# Nanobody mutations against sulfur carrier protein ThiS

Target, sulfur carrier protein ThiS: MTITVLVNGERRALEDPVELGALVARFTSAPSGVAAALNETVVPRSRWAATRLAEGDRVEILTAVQGG

Starting nanobody, numbered sequentially along the chain: QVQLQESGGGLVQAGESLRLSCAASGGISSFKLMGWFRQAPGKEREFVASIYLRIGFTYAMDFVKGRFTISRDNSKNTLYLQMNSLKPEDTAVYYCAAGNTNILRLSDEQVLYWGQGTQVTVSS

Computed backbone of the complex, before any changes:
């Protein structure tokens, strides 16, 4: 079963169930300097593993520096 | 077409404060990220601070942390830089910048629109 979310404005199909922490890890390998927001609300890193994503959610992943 | 207009620069003594403003003609919500750069005489332009506009998340370089605060007022389409505890080494032309990126430490290459700059001079 898949859900569709927006990640940085782009549609992404994800396998349900999926948590925010797993999505962030797919997007960047940076060990620090990463912020994430769900539906315009910042989610602190300590809550990423407990934050389940749903169909239609909007996720912003912000990094301090460009990777690579 | 977007235009950025800085204001609020001037001459102050060390330890004083200034607040810079940047008005965006197309509205600040039309960008993902806005920020401030500065260029001291004889130096390359350097990034100072940014704000991710949709959620208000801010990022600032260590050399200004605790002294400079970036903010916005969406109702006035305005970006601000509050500069406290100013030092002579903060003397520079300050530029407002806007881009469409999720990278908080904005680089010159990622800037879509620049302001014309406003001079800040801090005397000892």
């Amino acid at each position: 079963m898949t859900i569709t979310v927006l990640v940085n404005g782009e549609r992404r199909a994800l396998e349900d169930p999926v948590e925010l922490g797993a999505l962030v890890a797919r997007f960047t390998s940076a060990p620090s300097g990463v912020a994430a927001a769900l539906n315009e609300t910042v989610v602190p890193r300590s809550r990423w593993a407990a934050t389940r994503l749903a169909e239609g959610d909007r996720v912003e992943i912000l990094t301090a520096v460009q990777g690579g | 077409q977007v235009q950025l207009q800085e204001s609020g620069g001037g001459l102050v003594q060390a330890g004083e404060s200034l607040r810079l403003s940047c008005a965006a003609s197309g509205g600040i919500s039309s960008f993902k990220l806005m920020g401030w750069f500065r260029q001291a005489p004889g130096k390359e332009r350097e990034f100072v601070a940014s704000i991710y506009l949709r959620i208000g998340f801010t990022y600032a370089m260590d050399f200004v942390k605790g002294r400079f605060t970036i903010s916005r007022d969406n109702s006035k389409n305005t970006l601000y830089l509050q500069m406290n505890s100013l030092k002579p080494e903060d003397t520079a032309v300050y530029y407002c910048a806007a881009g469409n990126t999720n990278i908080l430490r904005l680089s010159d290459e990622q800037v879509l629109y620049w302001g014309q700059g406003t001079q800040v001079t801090v005397s000892s």

All structures and binding outcomes here are predictions from modeling the interface, not measurements.

## Trial 1: p.Tyr52Leu/p.Leu104Asp

In the binder, p.Tyr52Leu/p.Leu104Asp makes predicted binding much weaker. Originally, Tyr52 in CDR2 hydrogen-bonds to target Glu60 and rests against target Leu62. Leu104 in CDR3 lies along target Leu62, Thr63 and Ala64, its backbone hydrogen-bonded to that of Thr63. The variant cannot be placed reliably, but burying a carboxylate against this largely nonpolar patch is a plausible cost.

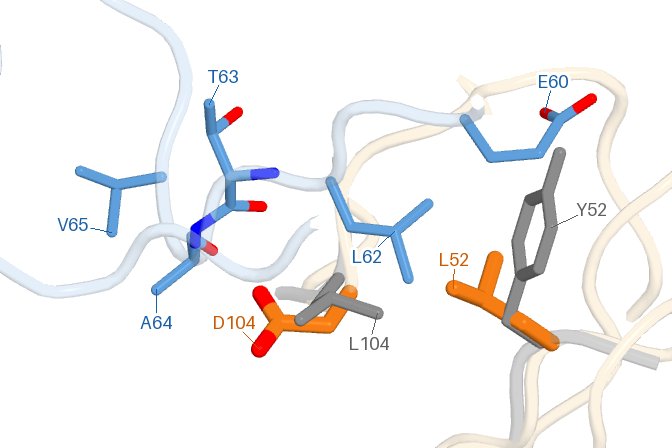
Mutations p.Tyr52Leu/p.Leu104Asp laid onto the earlier pose, with old side chains gray, new ones orange and target residues, including Glu60, Leu62 and Thr63, blue. Throughout, dashed lines are the polar contacts of just the one model drawn; the text counts only contacts that most of the models share.

## Trial 2: p.Tyr52His/p.Leu104Arg

Predicted binding after p.Tyr52His/p.Leu104Arg deteriorates sharply from the starting design. No dependable complex emerges, so the new contacts are unknown. Histidine has less reach toward target Glu60, and arginine brings charge where leucine covered target Leu62. Position 104 may dislike either charge, although position 52 changes both times.

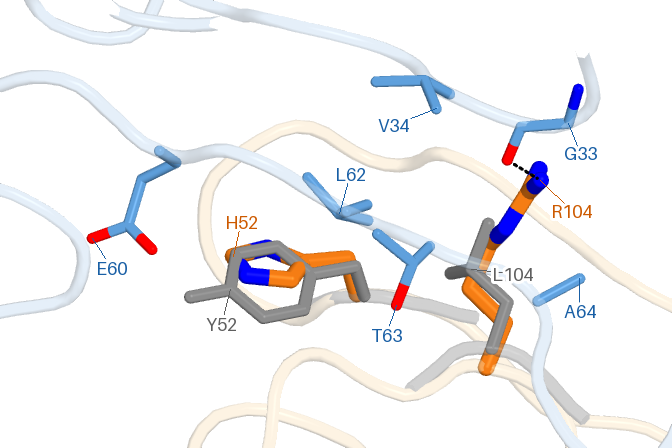
Mutations p.Tyr52His/p.Leu104Arg with target Glu60, Leu62, Thr63 and Ala64.

## Trial 3: p.Tyr52His/p.Asn102Leu

Relative to the starting design, p.Tyr52His/p.Asn102Leu greatly weakens the predicted association. Binder Asn102 hydrogen-bonds to target Asn8 and Glu60, which a leucine side chain cannot do. Altering it together with Tyr52 may leave that glutamate poorly accommodated, though the modeled placement is too uncertain to tell.

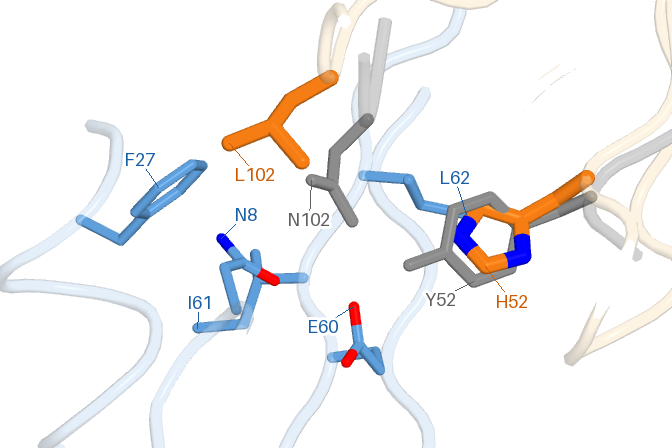
Mutations p.Tyr52His/p.Asn102Leu with target Asn8, Glu60 and Leu62.

## Trial 4: p.Arg54Met/p.Arg105Gln

After p.Arg54Met/p.Arg105Gln, the binder is expected to gain affinity over the starting design. Binder Arg54 forms salt bridges with target Glu40 and Glu60 but sits near the like charge of target Arg58. Methionine keeps the packing against Glu60 and presumably relieves that repulsion. Binder Gln105 touches target Val65 as the arginine did, although the backbone hydrogen bond to target Ala64 is absent in this model. Either change could supply the gain, and both are carried forward.

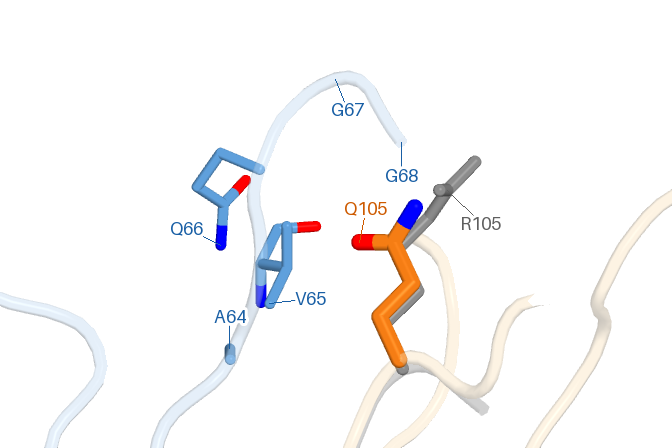
Mutation p.Arg105Gln with target Ala64, Val65 and Gln66.

## Trial 5: p.Ile103Gly/p.Leu104Val

When introduced into the best design so far, p.Ile103Gly/p.Leu104Val severely impairs predicted binding. Binder Ile103 covers target Val65, while Leu104 covers target Leu62 and Thr63. The variant has no trustworthy bound structure. Trimming both side chains probably costs packing, and glycine may loosen the stretch that pairs with the target's backbone.

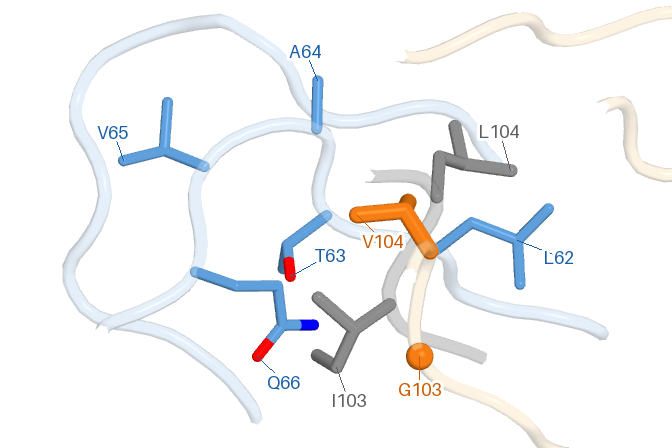
Mutations p.Ile103Gly/p.Leu104Val with target Leu62 through Gln66.

## Trial 6: p.Phe57Tyr/p.Asn102Tyr

The pair p.Phe57Tyr/p.Asn102Tyr makes predicted binding stronger. Binder Tyr57 keeps phenylalanine's contacts with target Ala35 and Leu62. At binder position 102, tyrosine trades a hydrogen bond to the backbone of target Ile61 for one to the backbone of target Asn8, adds packing against Leu62 and stays paired with Thr63. Nearby, binder Ile55 reaches target Val42, while Tyr52 stops packing against target Glu60. Broader coverage of the target may explain the gain, though neither mutation is isolated. Both are kept.

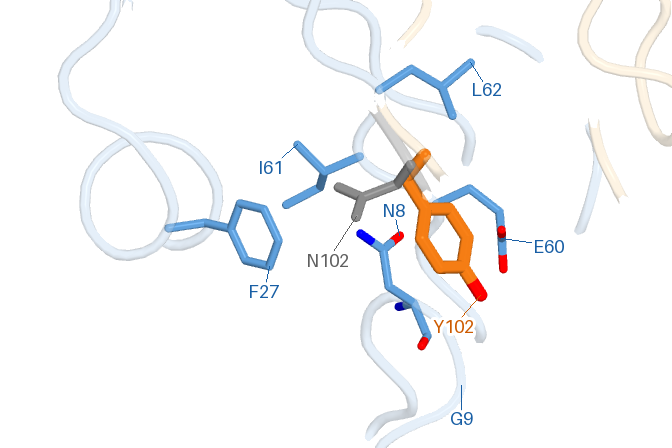
Mutation p.Asn102Tyr with target Asn8, Gly9, Ile61 and Leu62.

## Trial 7: p.Tyr102Asn/p.Ile103Ser

Relative to the best design so far, p.Tyr102Asn/p.Ile103Ser weakens the modeled association. Binder Asn102 hydrogen-bonds to target Asn8 and Glu60, but Ser103 only grazes the target where isoleucine lay against Val65 and Gln66. Binder Gln105 also loses its backbone bond to target Ala64, which had returned in the best design so far. The new polar contacts apparently do not cover these losses.

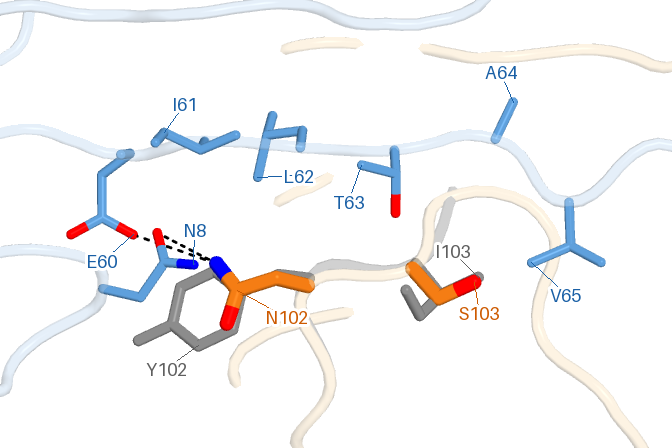
Mutations p.Tyr102Asn/p.Ile103Ser with target Asn8, Glu60, Thr63 and Val65.

## Trial 8: p.Met54Phe/p.Tyr102Gln

After p.Met54Phe/p.Tyr102Gln, the binder shows a large loss in predicted affinity. Binder Phe54 retains contact with target Glu40 and Glu60 and adds Arg58. Binder Gln102 still touches target Asn8 and Leu62 but lacks the hydrogen bond to the Asn8 backbone. A rigid ring among charged residues at 54, or the missing ring at 102, could be responsible.

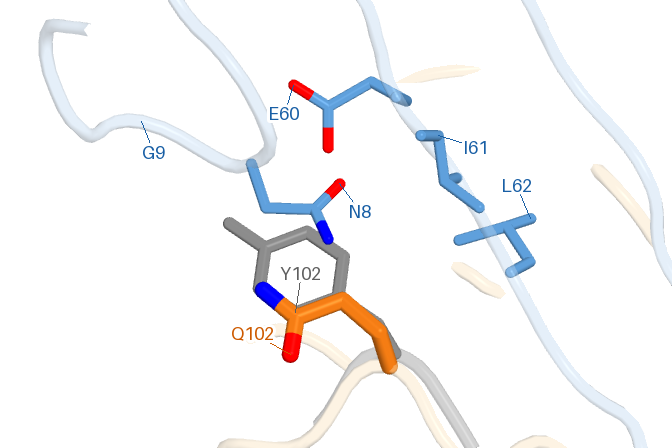
Mutation p.Tyr102Gln with target Asn8, Glu60 and Leu62.

## Trial 9: p.Tyr52Leu/p.Leu104Asp

Introduced into the best design so far, p.Tyr52Leu/p.Leu104Asp strongly impairs predicted binding, as in trial 1. It removes the tyrosine bonded to target Glu60 and the leucine covering target Leu62 and Thr63, and again no credible complex results. The mutations adopted since do not rescue this pair.

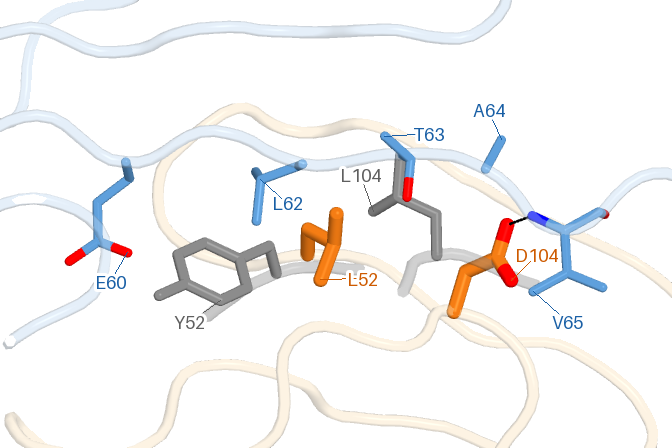
Mutations p.Tyr52Leu/p.Leu104Asp with target Glu60, Leu62 and Thr63.

## Trial 10: p.Tyr52Ser/p.Tyr102Pro

Modeled binding after p.Tyr52Ser/p.Tyr102Pro deteriorates greatly. Binder Ser52 loses the bond to target Glu60 and hardly reaches Leu62. Binder Pro102 keeps contact with target Leu62 and the Thr63 backbone but gives up Asn8. Binder Tyr57 also leaves Leu62. Although binder Ile55 moves onto that leucine and binder Lys32 gains a salt bridge to Glu60, these seem poor substitutes for the aromatic rings.

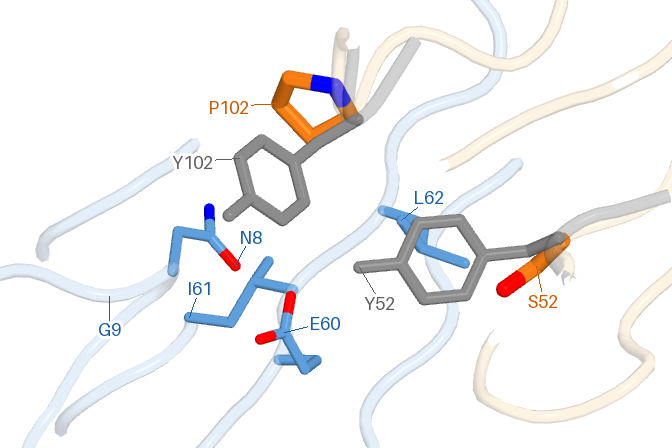
Mutations p.Tyr52Ser/p.Tyr102Pro with target Asn8, Glu60 and Leu62.

## Trial 11: p.Tyr102His/p.Ile103Glu

Compared with the best design so far, p.Tyr102His/p.Ile103Glu weakens the predicted association. Binder His102 preserves the packing and hydrogen-bonds to target Glu60 instead of the Asn8 backbone. Binder Glu103 abandons target Val65 and Gln66, merely brushing Thr63, and binder Gln105 loses Val65 too. As in trial 7, a polar residue at 103 appears to leave useful surface uncovered.

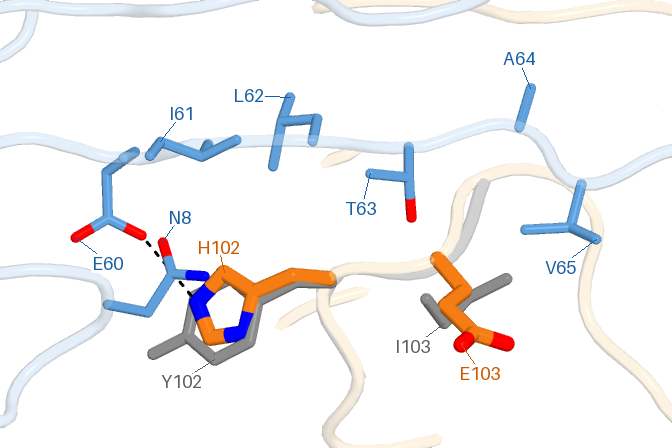
Mutations p.Tyr102His/p.Ile103Glu with target Asn8, Glu60, Thr63 and Val65.

## Trial 12: p.Tyr52Trp/p.Tyr102Thr

After p.Tyr52Trp/p.Tyr102Thr, a large drop in affinity is expected. Binder Trp52 lies against target Glu60 and Leu62 without tyrosine's hydrogen bond, and Thr102 lacks the bond to the target's Asn8 backbone. Binder Met54 and Ile55 lose target Glu60 and Ala37, respectively, suggesting that the bulky indole displaces its neighbors. Shrinking residue 102 may also contribute.

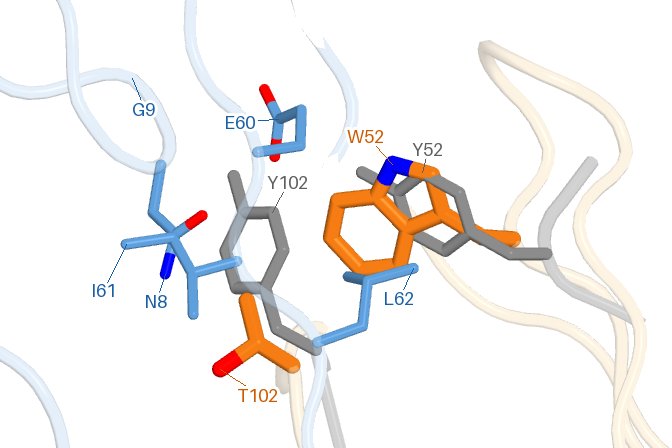
Mutations p.Tyr52Trp/p.Tyr102Thr with target Asn8, Glu60 and Leu62.

## Trial 13: p.Ile103His/p.Gln105Tyr

In this binder, p.Ile103His/p.Gln105Tyr impairs computed binding. His103 exchanges packing against target Val65 and Gln66 for a hydrogen bond to Thr63. Binder Tyr105 touches target Ala64 and Gln66 but loses both Val65 and the backbone bond to Ala64. Neither residue now covers the valine, a likely source of the loss.

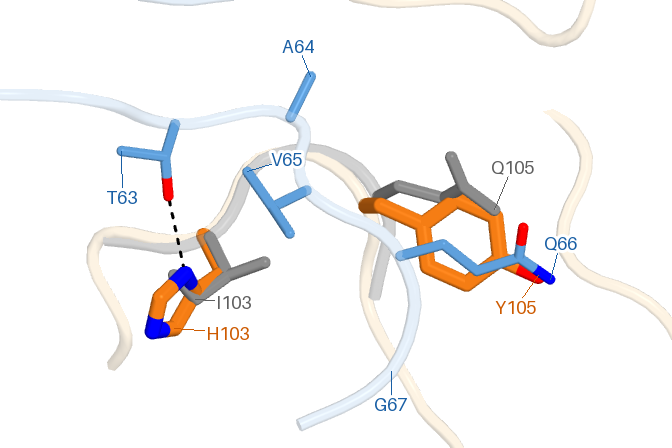
Mutations p.Ile103His/p.Gln105Tyr with target Thr63 through Gly67.

## Trial 14: p.Tyr57Lys/p.Ile103Leu

The combination p.Tyr57Lys/p.Ile103Leu makes predicted binding far weaker. Binder Lys57 still meets target Ala35 and Leu62, and Leu103 still meets target Val65 and Gln66. Binder Tyr102 loses its bond to the target's Asn8 backbone, but the contacts hardly explain so large a drop. Replacing a ring with a charged chain on a nonpolar patch is one possible cause.

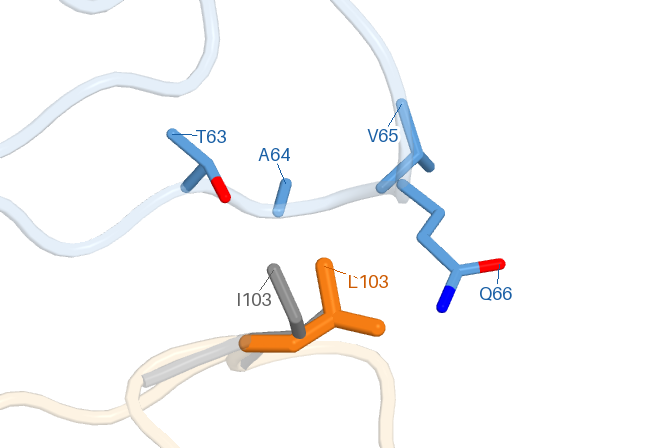
Mutation p.Ile103Leu with target Thr63 through Gln66.

## Trial 15: p.Tyr102Asn/p.Leu112Asp

Predicted binding after p.Tyr102Asn/p.Leu112Asp deteriorates. Binder Asn102 hydrogen-bonds to target Asn8 and Glu60, while binder Lys32 takes over tyrosine's bond to the Asn8 backbone. Binder residue 112 makes no lasting target contact in either form. That hints at an advantage for the larger tyrosine here, but Asp112 could act indirectly through loop shape or charge.

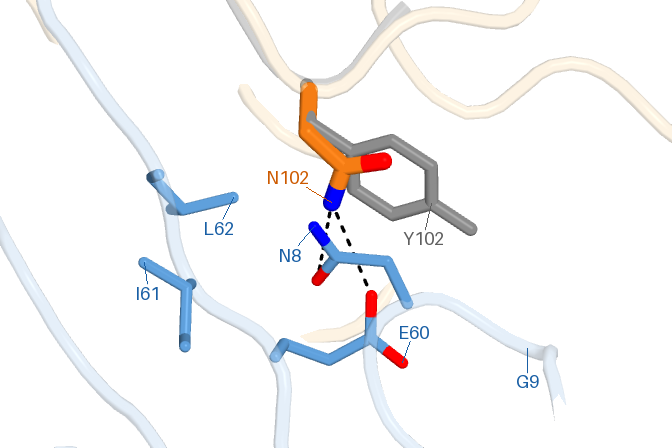
Mutation p.Tyr102Asn with target Asn8, Glu60 and Leu62.

## Trial 16: p.Tyr52Phe/p.Ile55Val

Relative to the best design so far, p.Tyr52Phe/p.Ile55Val strengthens the predicted association. Binder Phe52 packs against target Glu60 instead of hydrogen-bonding to it, and keeps Leu62. The smaller binder Val55 releases target Ala37 while holding Glu40 and Val42. Binder Tyr57 now reaches target Val42 and Tyr102 reaches target Glu60, although the Tyr102 bond to the target's Asn8 backbone and the Gln105 contact with target Val65 disappear.

The slightly smaller side chains may let the rings settle more closely, and the lost hydrogen bonds are evidently dispensable. Both mutations are carried forward.

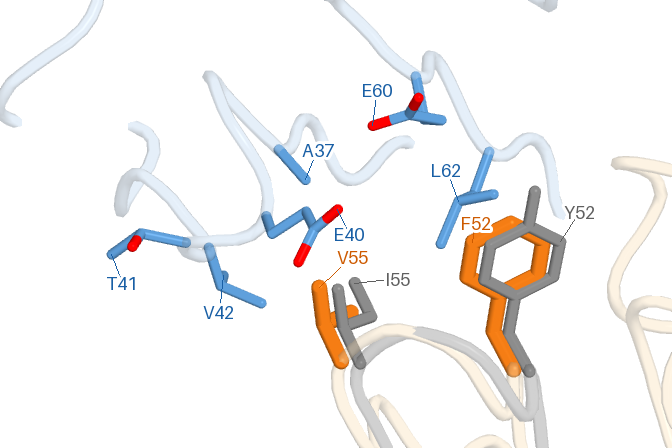
Mutations p.Tyr52Phe/p.Ile55Val with target Ala37, Glu40, Val42, Glu60 and Leu62.

## Trial 17: p.Tyr57Arg/p.Tyr102Asp

After p.Tyr57Arg/p.Tyr102Asp, predicted affinity falls far below that of the best design so far. With no reliable bound model, only the old contacts offer clues. Arginine would put charge on target Ala35, Val42 and Leu62, and aspartate would sit near the negative charge of target Glu60.

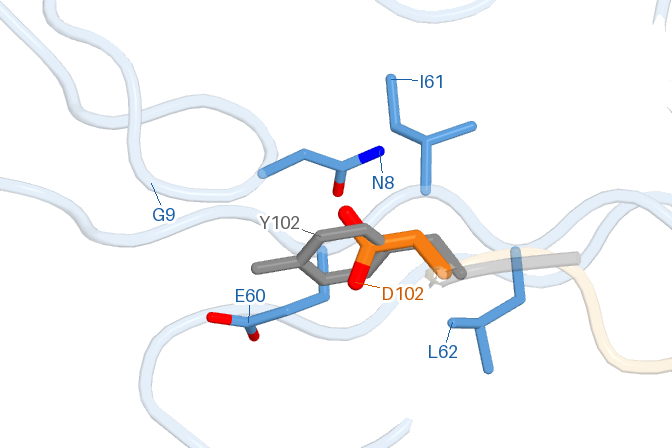
Mutation p.Tyr102Asp laid onto the earlier pose, with target Asn8, Glu60 and Leu62.

## Trial 18: p.Met54Arg/p.Tyr102Asn

When introduced together, p.Met54Arg/p.Tyr102Asn have essentially no effect on predicted binding. Binder Arg54 keeps contact with target Glu40 and forms a salt bridge with Glu60. Binder Asn102 hydrogen-bonds to target Asn8, Glu60 and the Ile61 backbone. This polar network seems to match the packing it replaces, though opposing effects could also cancel. The best design so far keeps Met54 and Tyr102.

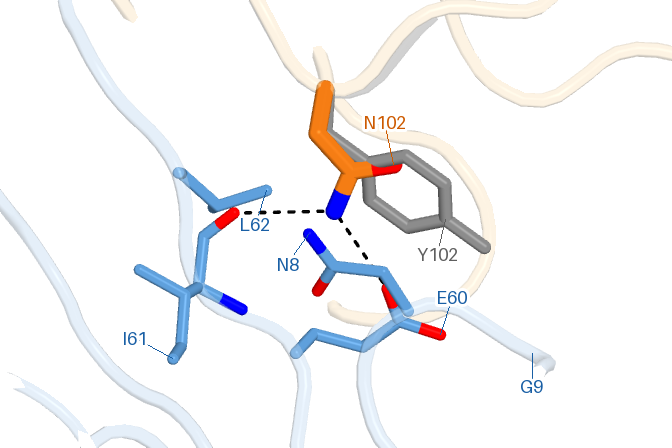
Mutation p.Tyr102Asn with target Asn8, Glu60 and Ile61.

## Trial 19: p.Met54Tyr/p.Tyr57Met

The swap p.Met54Tyr/p.Tyr57Met makes modeled binding much weaker. Binder Tyr54 loses target Glu40 and only skims Glu60, while Met57 retains tyrosine's contacts with target Ala35, Val42 and Leu62. A ring may fit poorly at 54, as in trial 8, and a flexible chain at 57 may cover its patch less effectively.

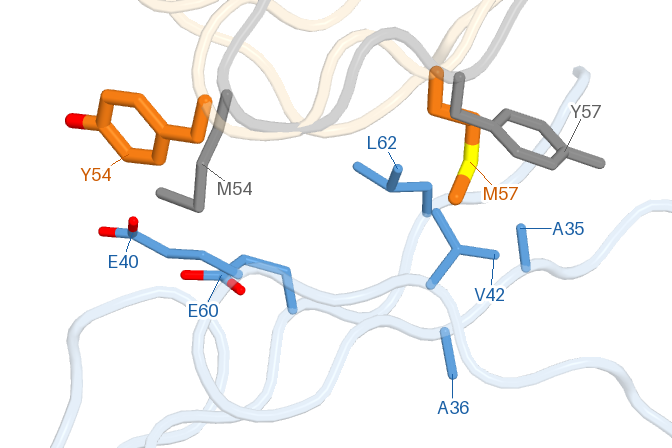
Mutations p.Met54Tyr/p.Tyr57Met with target Ala35, Glu40, Val42, Glu60 and Leu62.

## The final design: p.Tyr52Phe/p.Arg54Met/p.Ile55Val/p.Phe57Tyr/p.Asn102Tyr/p.Arg105Gln

The overall best design combines trials 4, 6 and 16. Its interface is modeled with confidence, and it is predicted to bind far better than the starting nanobody.

Final sequence: QVQLQESGGGLVQAGESLRLSCAASGGISSFKLMGWFRQAPGKEREFVASIFLMVGYTYAMDFVKGRFTISRDNSKNTLYLQMNSLKPEDTAVYYCAAGNTYILQLSDEQVLYWGQGTQVTVSS

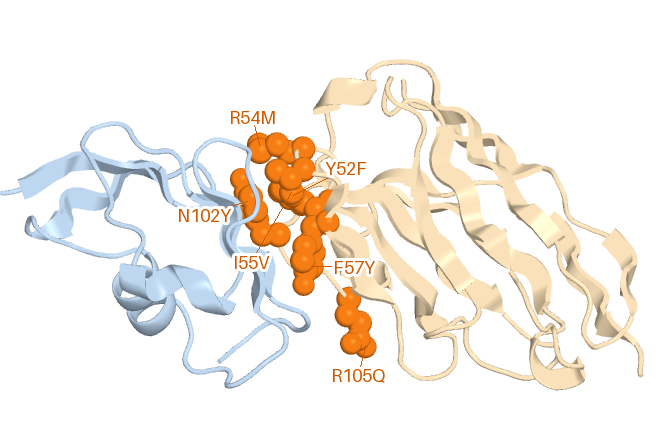
The final complex, with the target pale blue, the binder pale orange and side chains that differ from the start as orange spheres.

## What ThiS wants from a binder

The predictions favor a cluster of binder residues 52, 57, 102 and 104 around target Leu62, with CDR3 paired to the backbone of target Thr63 and Ala64. Because mutations come in pairs, each positional preference is an inference.

In CDR2, they favor phenylalanine or tyrosine at 52, valine or isoleucine at 55, and an aromatic ring at 57 over target Ala35 and Val42. Position 54 suits a long, flexible chain, methionine or arginine, beside target Glu40 and Glu60.

In CDR3, they favor isoleucine at 103 against target Val65 and Gln66, and leucine at 104. Tyrosine suits 102, although asparagine does comparably alongside Arg54 in the final background. Glutamine serves at 105, where the final contact is through the backbone.

The predictions argue against charge at 57 or 104, small or polar residues at 103, rings at 54, and much smaller or larger residues at 52. Added hydrogen bonds seldom compensate here for lost nonpolar packing.